The target is the Cu-Zn superoxide dismutase of Schistosoma mansoni: MKAVCVMTGTAGVKGVVKFTQETDNGPVHVHAEFSGLKAGKHGFHVHEFGDTTNGCTSAGAHFNPTKQEHGAPEDSIRHVGDLGNVVAGADGNAVYNATDKLISLNGSHSIIGRTMVIHENEDDLGRGGHELSKVTGNAGGRLACGVIGLAAE

The starting design is a 64-residue minibinder: LLEQTERDIRRLRRDRANLLRKYRRAGRAERMELRDILRGFDDIIEGLLEKRRRVKLMIRLFGQ

Predicted complex (target, then binder):
């Protein structure tokens, strides 16, 4: 099963995210490519709603159906939508590759029809000691976003 | 386990209360973002309250 997300925003950040899930309850492979990012780490999350009627703001909070604290993708305590950071080079380009066990393209925790968001700042992975660390990773504003849709096999 | 869960609930409620005061004073654009953060707090607190209920039940059953 395959999904795709075309990400756009007002600041010239662009991205494409591709998702592959080989088995219904199996891991999801995530491949993303970005341009226009400032060098460094950028928080990268699934947000609850596929609603972009007010740009990225209408997408809502992190997708957190299990009602857990924010964390790193490798943590046992995390939001389902917590995909960590995208790392951009000096040229503003980034490539993200991960295999994730909590997101899914099917079932009750499906990310289909929800929104990917890339943030202006680094996600502290719940470890930054800030009042927002355990809620959003203190990643700041939303640079670009897109709705996750089904893709052709 | 119960004591740590209770401390976490109190901390999150305090931080949420501080953010709610900021929300009430904010302009429209900032309120939209703060609303999502407040919902994030609410989800986590609900999860901790559920955990607390389960821990209290186990204590009652273990002490029986």

The site consists mostly of loops. It offers acidic side chains (Glu48, Glu69, Glu131), basic ones (Lys67, Arg142), small residues (Thr57, Gly60, Ala61) and nonpolar surface at Leu132 and Val135. The binder faces it with two helices. All structures and binding effects described here are computed predictions, not laboratory measurements. Each round is compared with the reference, the best design up to that point.

## Round 1

M32Y+G47Q alters binder helix 2, where Met32 rests on target Thr57 and Gly47 grazes target Lys67. The pair is predicted to be severely damaging and is dropped. No reliable bound arrangement emerges, so contacts cannot show which change is responsible.

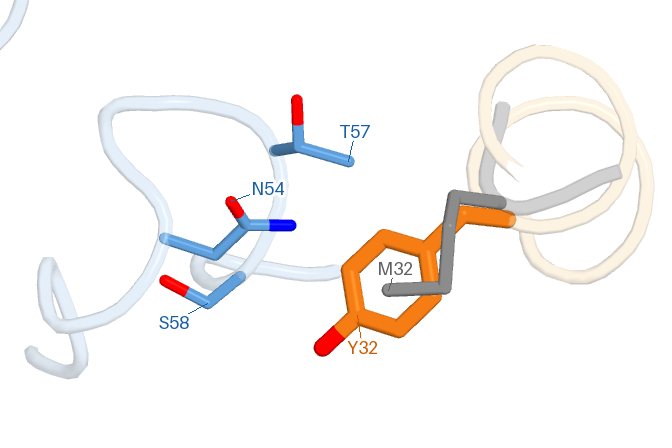
M32Y near target Asn54, Thr57 and Ser58, with the old side chain gray, the new one orange and target residues blue. The close-ups each come from a single predicted structure, whose polar contacts are dashed; the text follows the consensus of the predictions, so the two can differ.

## Round 2

D43Y replaces a helix 2 aspartate that only brushes target Asn64 and Lys67. The change is predicted to be advantageous and enters the reference. Tyr43 lies against target Glu48 and hydrogen bonds to it. The ring probably supplies reach and packing surface, and its hydroxyl can donate to a carboxylate that aspartate would repel.

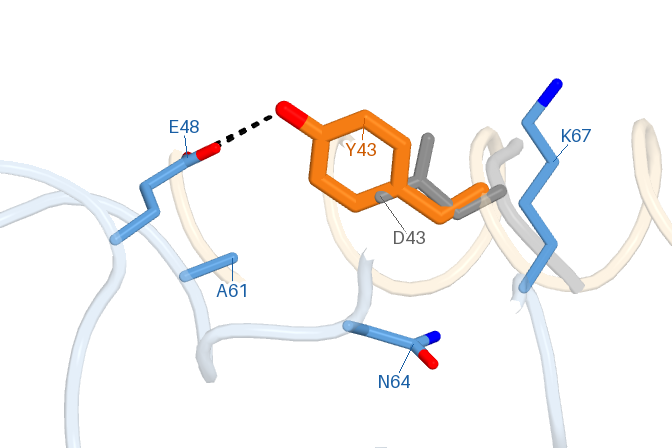
D43Y with target Glu48, Ala61, Asn64 and Lys67.

## Round 3

In L12H+A29G, Leu12 of helix 1 has marginal contact with target Glu69, while Ala29 of helix 2 has no lasting partner. Predicted to be slightly advantageous, both changes are kept. His12 packs against target Glu69 and forms a hydrogen bond with it, whereas Gly29 remains unengaged. Histidine is thus the likelier contributor, although it is not tested alone.

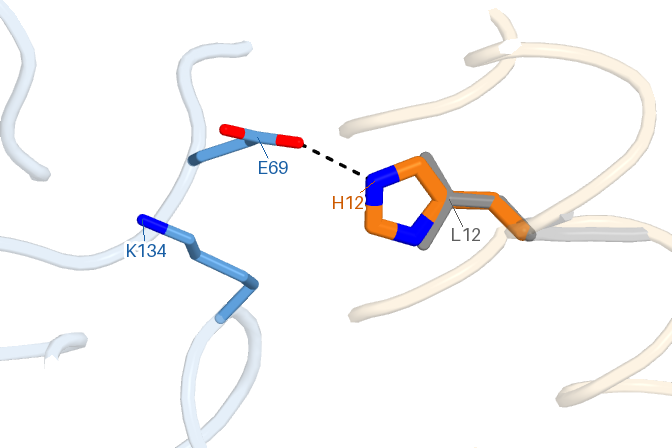
L12H with target Glu69 and Lys134.

## Round 4

D36I+I44Y affects two helix 2 residues. Asp36 touches target Gly60 and forms a salt bridge with Arg142, and Ile44 sits on target Glu69 and Val135. The combination is predicted to be severely damaging, so the reference stands. The binder has no dependable placement, and lost polarity at 36, added bulk at 44 or both could be the cause.

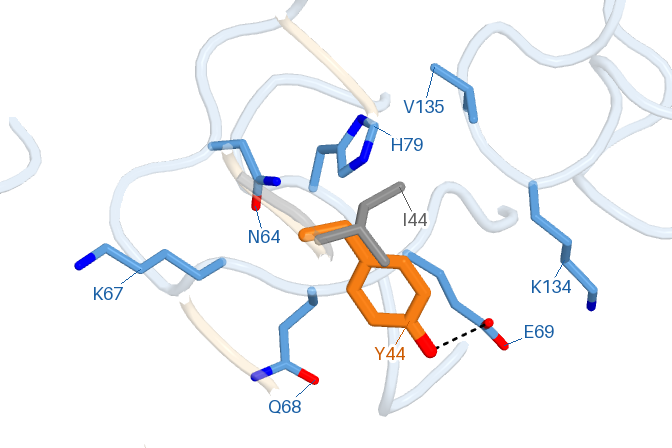
I44Y amid target Gln68, Glu69, His79 and Val135.

## Round 5

G40D+E50Y replaces Gly40, which skims target Ala61 and Val135, and Glu50, which pairs with target Lys67 from farther along helix 2. This variant is predicted to be severely damaging and is set aside. Asp40 meets target Val135 and hydrogen bonds to Asn64 and His79, but Tyr50 finds no steady partner, and binder Tyr43 loses target Glu48. A side chain at 40 may push the helix out of position, though the lost salt bridge at 50 could also matter.

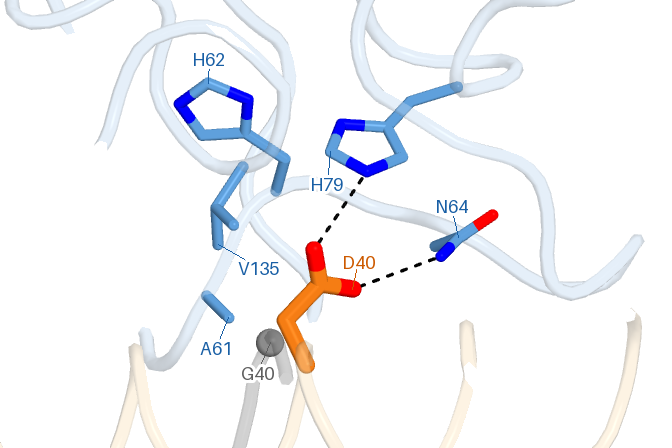
G40D with target Ala61, Asn64, His79 and Val135.

## Round 6

R11H+G40T changes the same glycine, beside target Ala61 and Val135, along with helix 1 Arg11, a salt bridge partner of target Glu69. The pair is predicted to be damaging and is not retained. His11 makes no stable contact, Thr40 presses on target Val135, and binder Tyr43 stops packing against target Glu48. Crowding at 40 is again plausible, but cannot be separated from the loss of arginine.

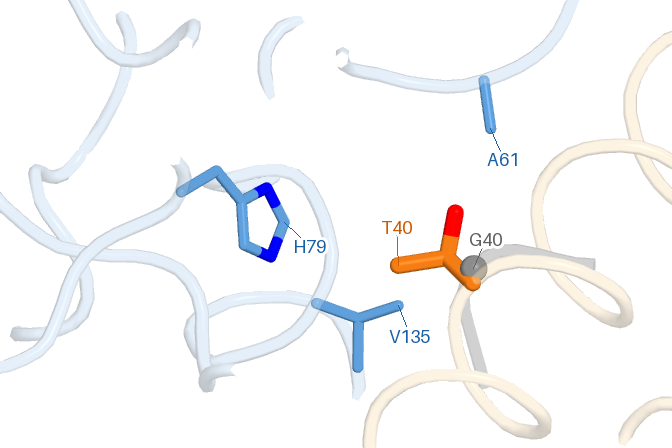
G40T with target Ala61, His79 and Val135.

## Round 7

I44E puts an acid in place of the isoleucine lying on target Glu69 and Val135. The reference stays, since the change is predicted to be damaging. Glu44 keeps both contacts, adds target Gln68 and hydrogen bonds to His79, but its charge sits close to that of Glu69, which loses its bridge to binder Arg11. Repulsion and the cost of burying a carboxylate probably outweigh the new bond.

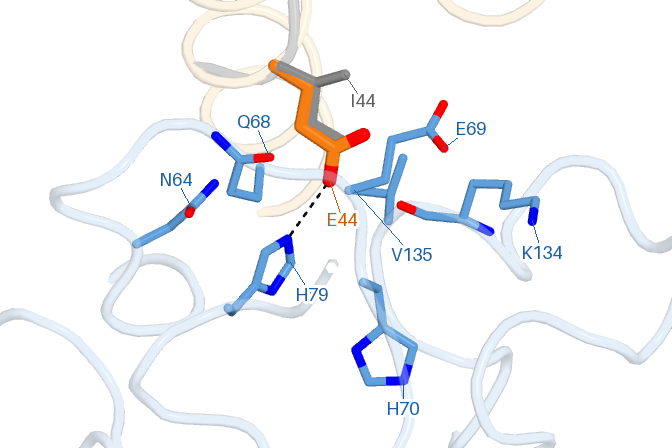
I44E with target Gln68, Glu69, His79 and Val135.

## Round 8

E33N+R39T removes two helix 2 charges: Glu33 lightly touches target Gly141, and Arg39 forms a salt bridge with target Glu48. The pair is predicted to be tolerated, with no clear gain, and is not adopted. Asn33 grazes target Arg142, while Thr39 settles on target Ala61. New packing may offset the lost charge pairing.

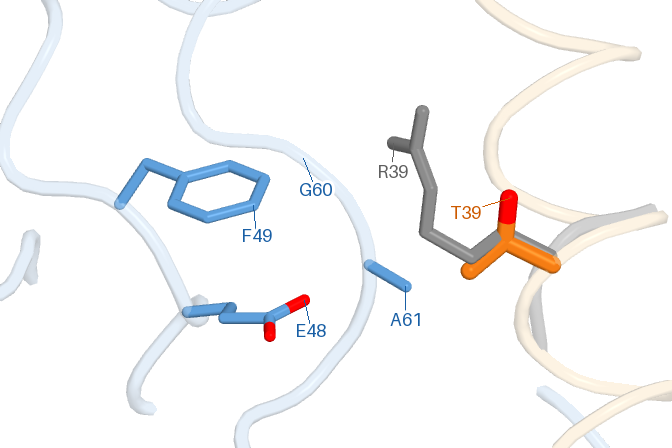
R39T with target Glu48, Phe49, Gly60 and Ala61.

## Round 9

D36N neutralizes the aspartate that contacts target Gly60 and pairs with Arg142. It is predicted to be advantageous and is carried forward. Asn36 stays on Gly60 and hydrogen bonds to the backbone of target Thr57, while binder Glu33 takes over the bridge to Arg142. The amide, unlike a carboxylate, can donate a hydrogen bond, so it likely adds an anchor without leaving the arginine unpaired.

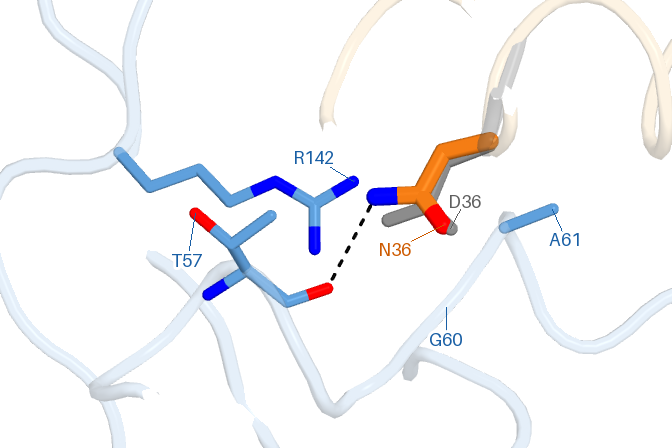
D36N with target Thr57, Gly60, Ala61 and Arg142.

## Round 10

I44Y, now alone, enlarges the residue resting on target Glu69 and Val135. The change is predicted to be damaging, and isoleucine remains. Tyr44 hydrogen bonds to Glu69 but leaves Val135, and binder Arg11 and His12 lose their polar bonds to Glu69. The ring appears to fit this space less well than a compact aliphatic group.

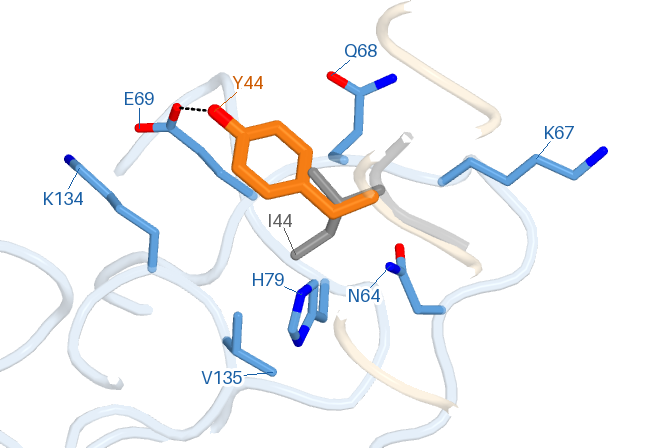
I44Y with target Glu69, His79, Lys134 and Val135.

## Round 11

I44H substitutes a smaller, polar ring for the same isoleucine on target Glu69 and Val135. Predicted to be severely damaging, it is discarded. His44 retains both contacts and hydrogen bonds to target His79 and the Gln68 backbone, but binder Arg11 and Glu46 lose their salt bridges. Polar groups here seem to disturb neighboring interactions, although the contacts do not fully explain the size of the drop.

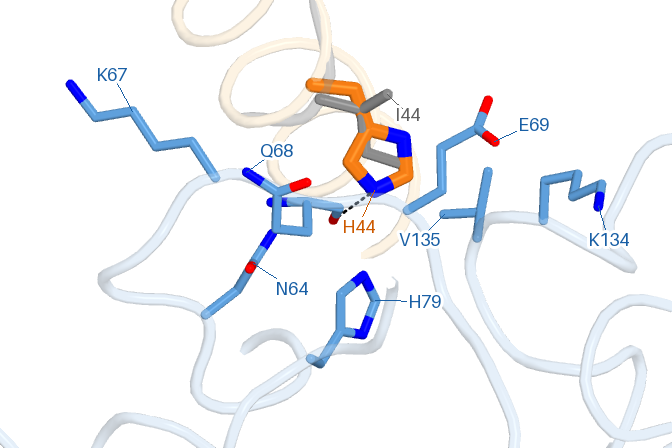
I44H with target Gln68, Glu69, His79 and Val135.

## Round 12

T5V+L57R involves Thr5 in helix 1 and Leu57 in helix 2, neither in steady contact with the target. The changes are predicted to be tolerated but essentially neutral, leaving the reference as it is. The new residues also lack partners, which probably explains the result. Binder Glu46 loses its bridge to target Lys67 at no evident cost.

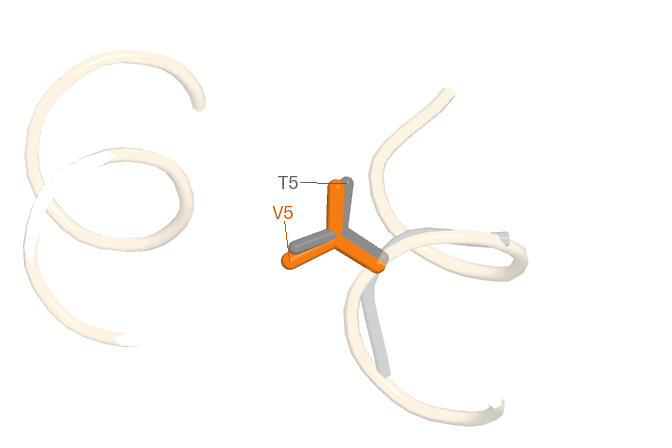
T5V, with no target residue near enough to be drawn.

## Round 13

N36Y+Y43G replaces Asn36, which engages target Thr57 and Gly60, and Tyr43, which engages target Glu48. The pair is predicted to be severely damaging and is rejected. Tyr36 lies on target Gly60 and Ala61 without the backbone bond, Gly43 scarcely reaches target Lys67, and binder Ile37 leaves target Leu132. Removing both hydrogen-bonding side chains is the likely cause, with the share of each unknown.

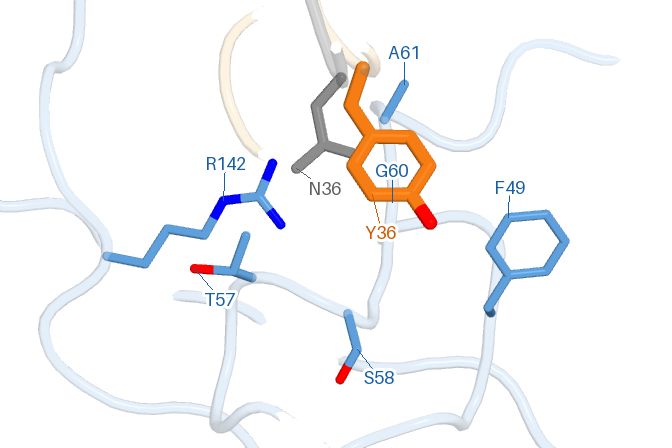
N36Y with target Thr57, Gly60, Ala61 and Arg142.

## Round 14

D15N+L19I modifies helix 1, where Asp15 just reaches target Glu131 and Leu19 has no consistent contact. Together they are predicted to be slightly advantageous and join the reference. Asn15 packs against Glu131, Ile19 meets target Leu132, and binder Lys22 gains a salt bridge to Glu131. Reduced repulsion and added nonpolar contact may both contribute.

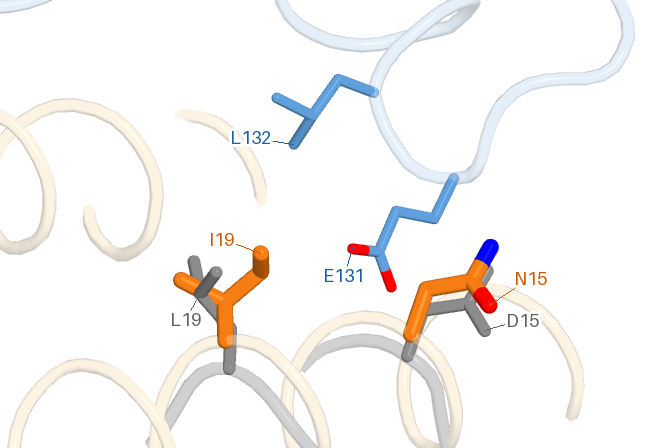
D15N+L19I with target Glu131 and Leu132.

## Round 15

N36Q+E50D lengthens the amide that contacts target Thr57 and Gly60 and shortens the acid paired with target Lys67. The combination is predicted to be tolerated, about level with the reference, which is retained. Gln36 rests on target Gly60 and Arg142 without the backbone bond, and Asp50 disengages. A new hydrogen bond from binder Glu33 to target Thr57 may help compensate.

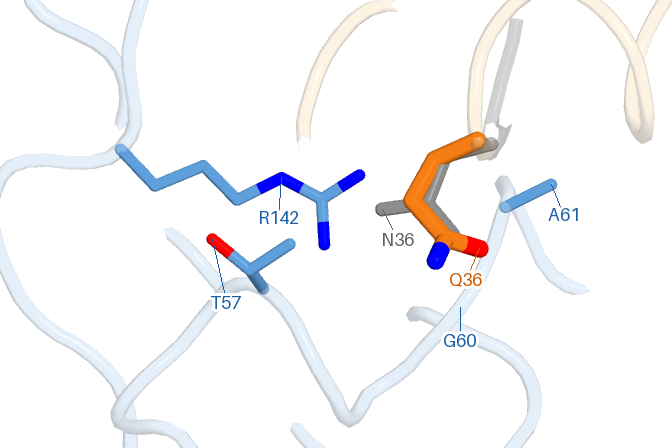
N36Q with target Thr57, Gly60, Ala61 and Arg142.

## Best design and target preferences

The best design carries L12H+D15N+L19I+A29G+D36N+D43Y and is predicted to be far better than the start: LLEQTERDIRRHRRNRANILRKYRRAGRGERMELRNILRGFDYIIEGLLEKRRRVKLMIRLFGQ

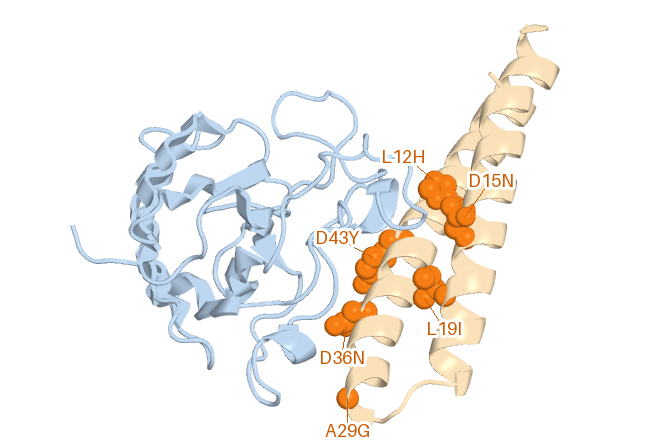
The whole final complex, with the target pale blue, the binder pale orange and side chains that differ from the start as orange spheres.

The predictions favor an interface carried mainly by binder helix 2. The clearest gains come from a neutral amide at 36, facing the target Thr57 backbone, and a tyrosine at 43, against target Glu48. Position 44 favors isoleucine on target Val135: glutamate, tyrosine and histidine all fare worse despite forming hydrogen bonds. Binder Ile37 and Phe41, which are never varied, extend the nonpolar contact over target Leu132 and Val135.

Helix 1 appears to add smaller gains, seen only in paired changes, through His12 and Asn15 beside target Glu69 and Glu131, and Ile19 on target Leu132. Salt bridges from binder positions 11, 39, 46 and 50 seem less critical, as each is absent from at least one tolerated variant.

The predictions argue against acids at binder positions 36, 43 and 44, and against polar rings at 44. More tentatively, because the evidence comes from paired changes, they favor keeping glycine at 40 and avoiding bulky hydrophobic or aromatic side chains at 36.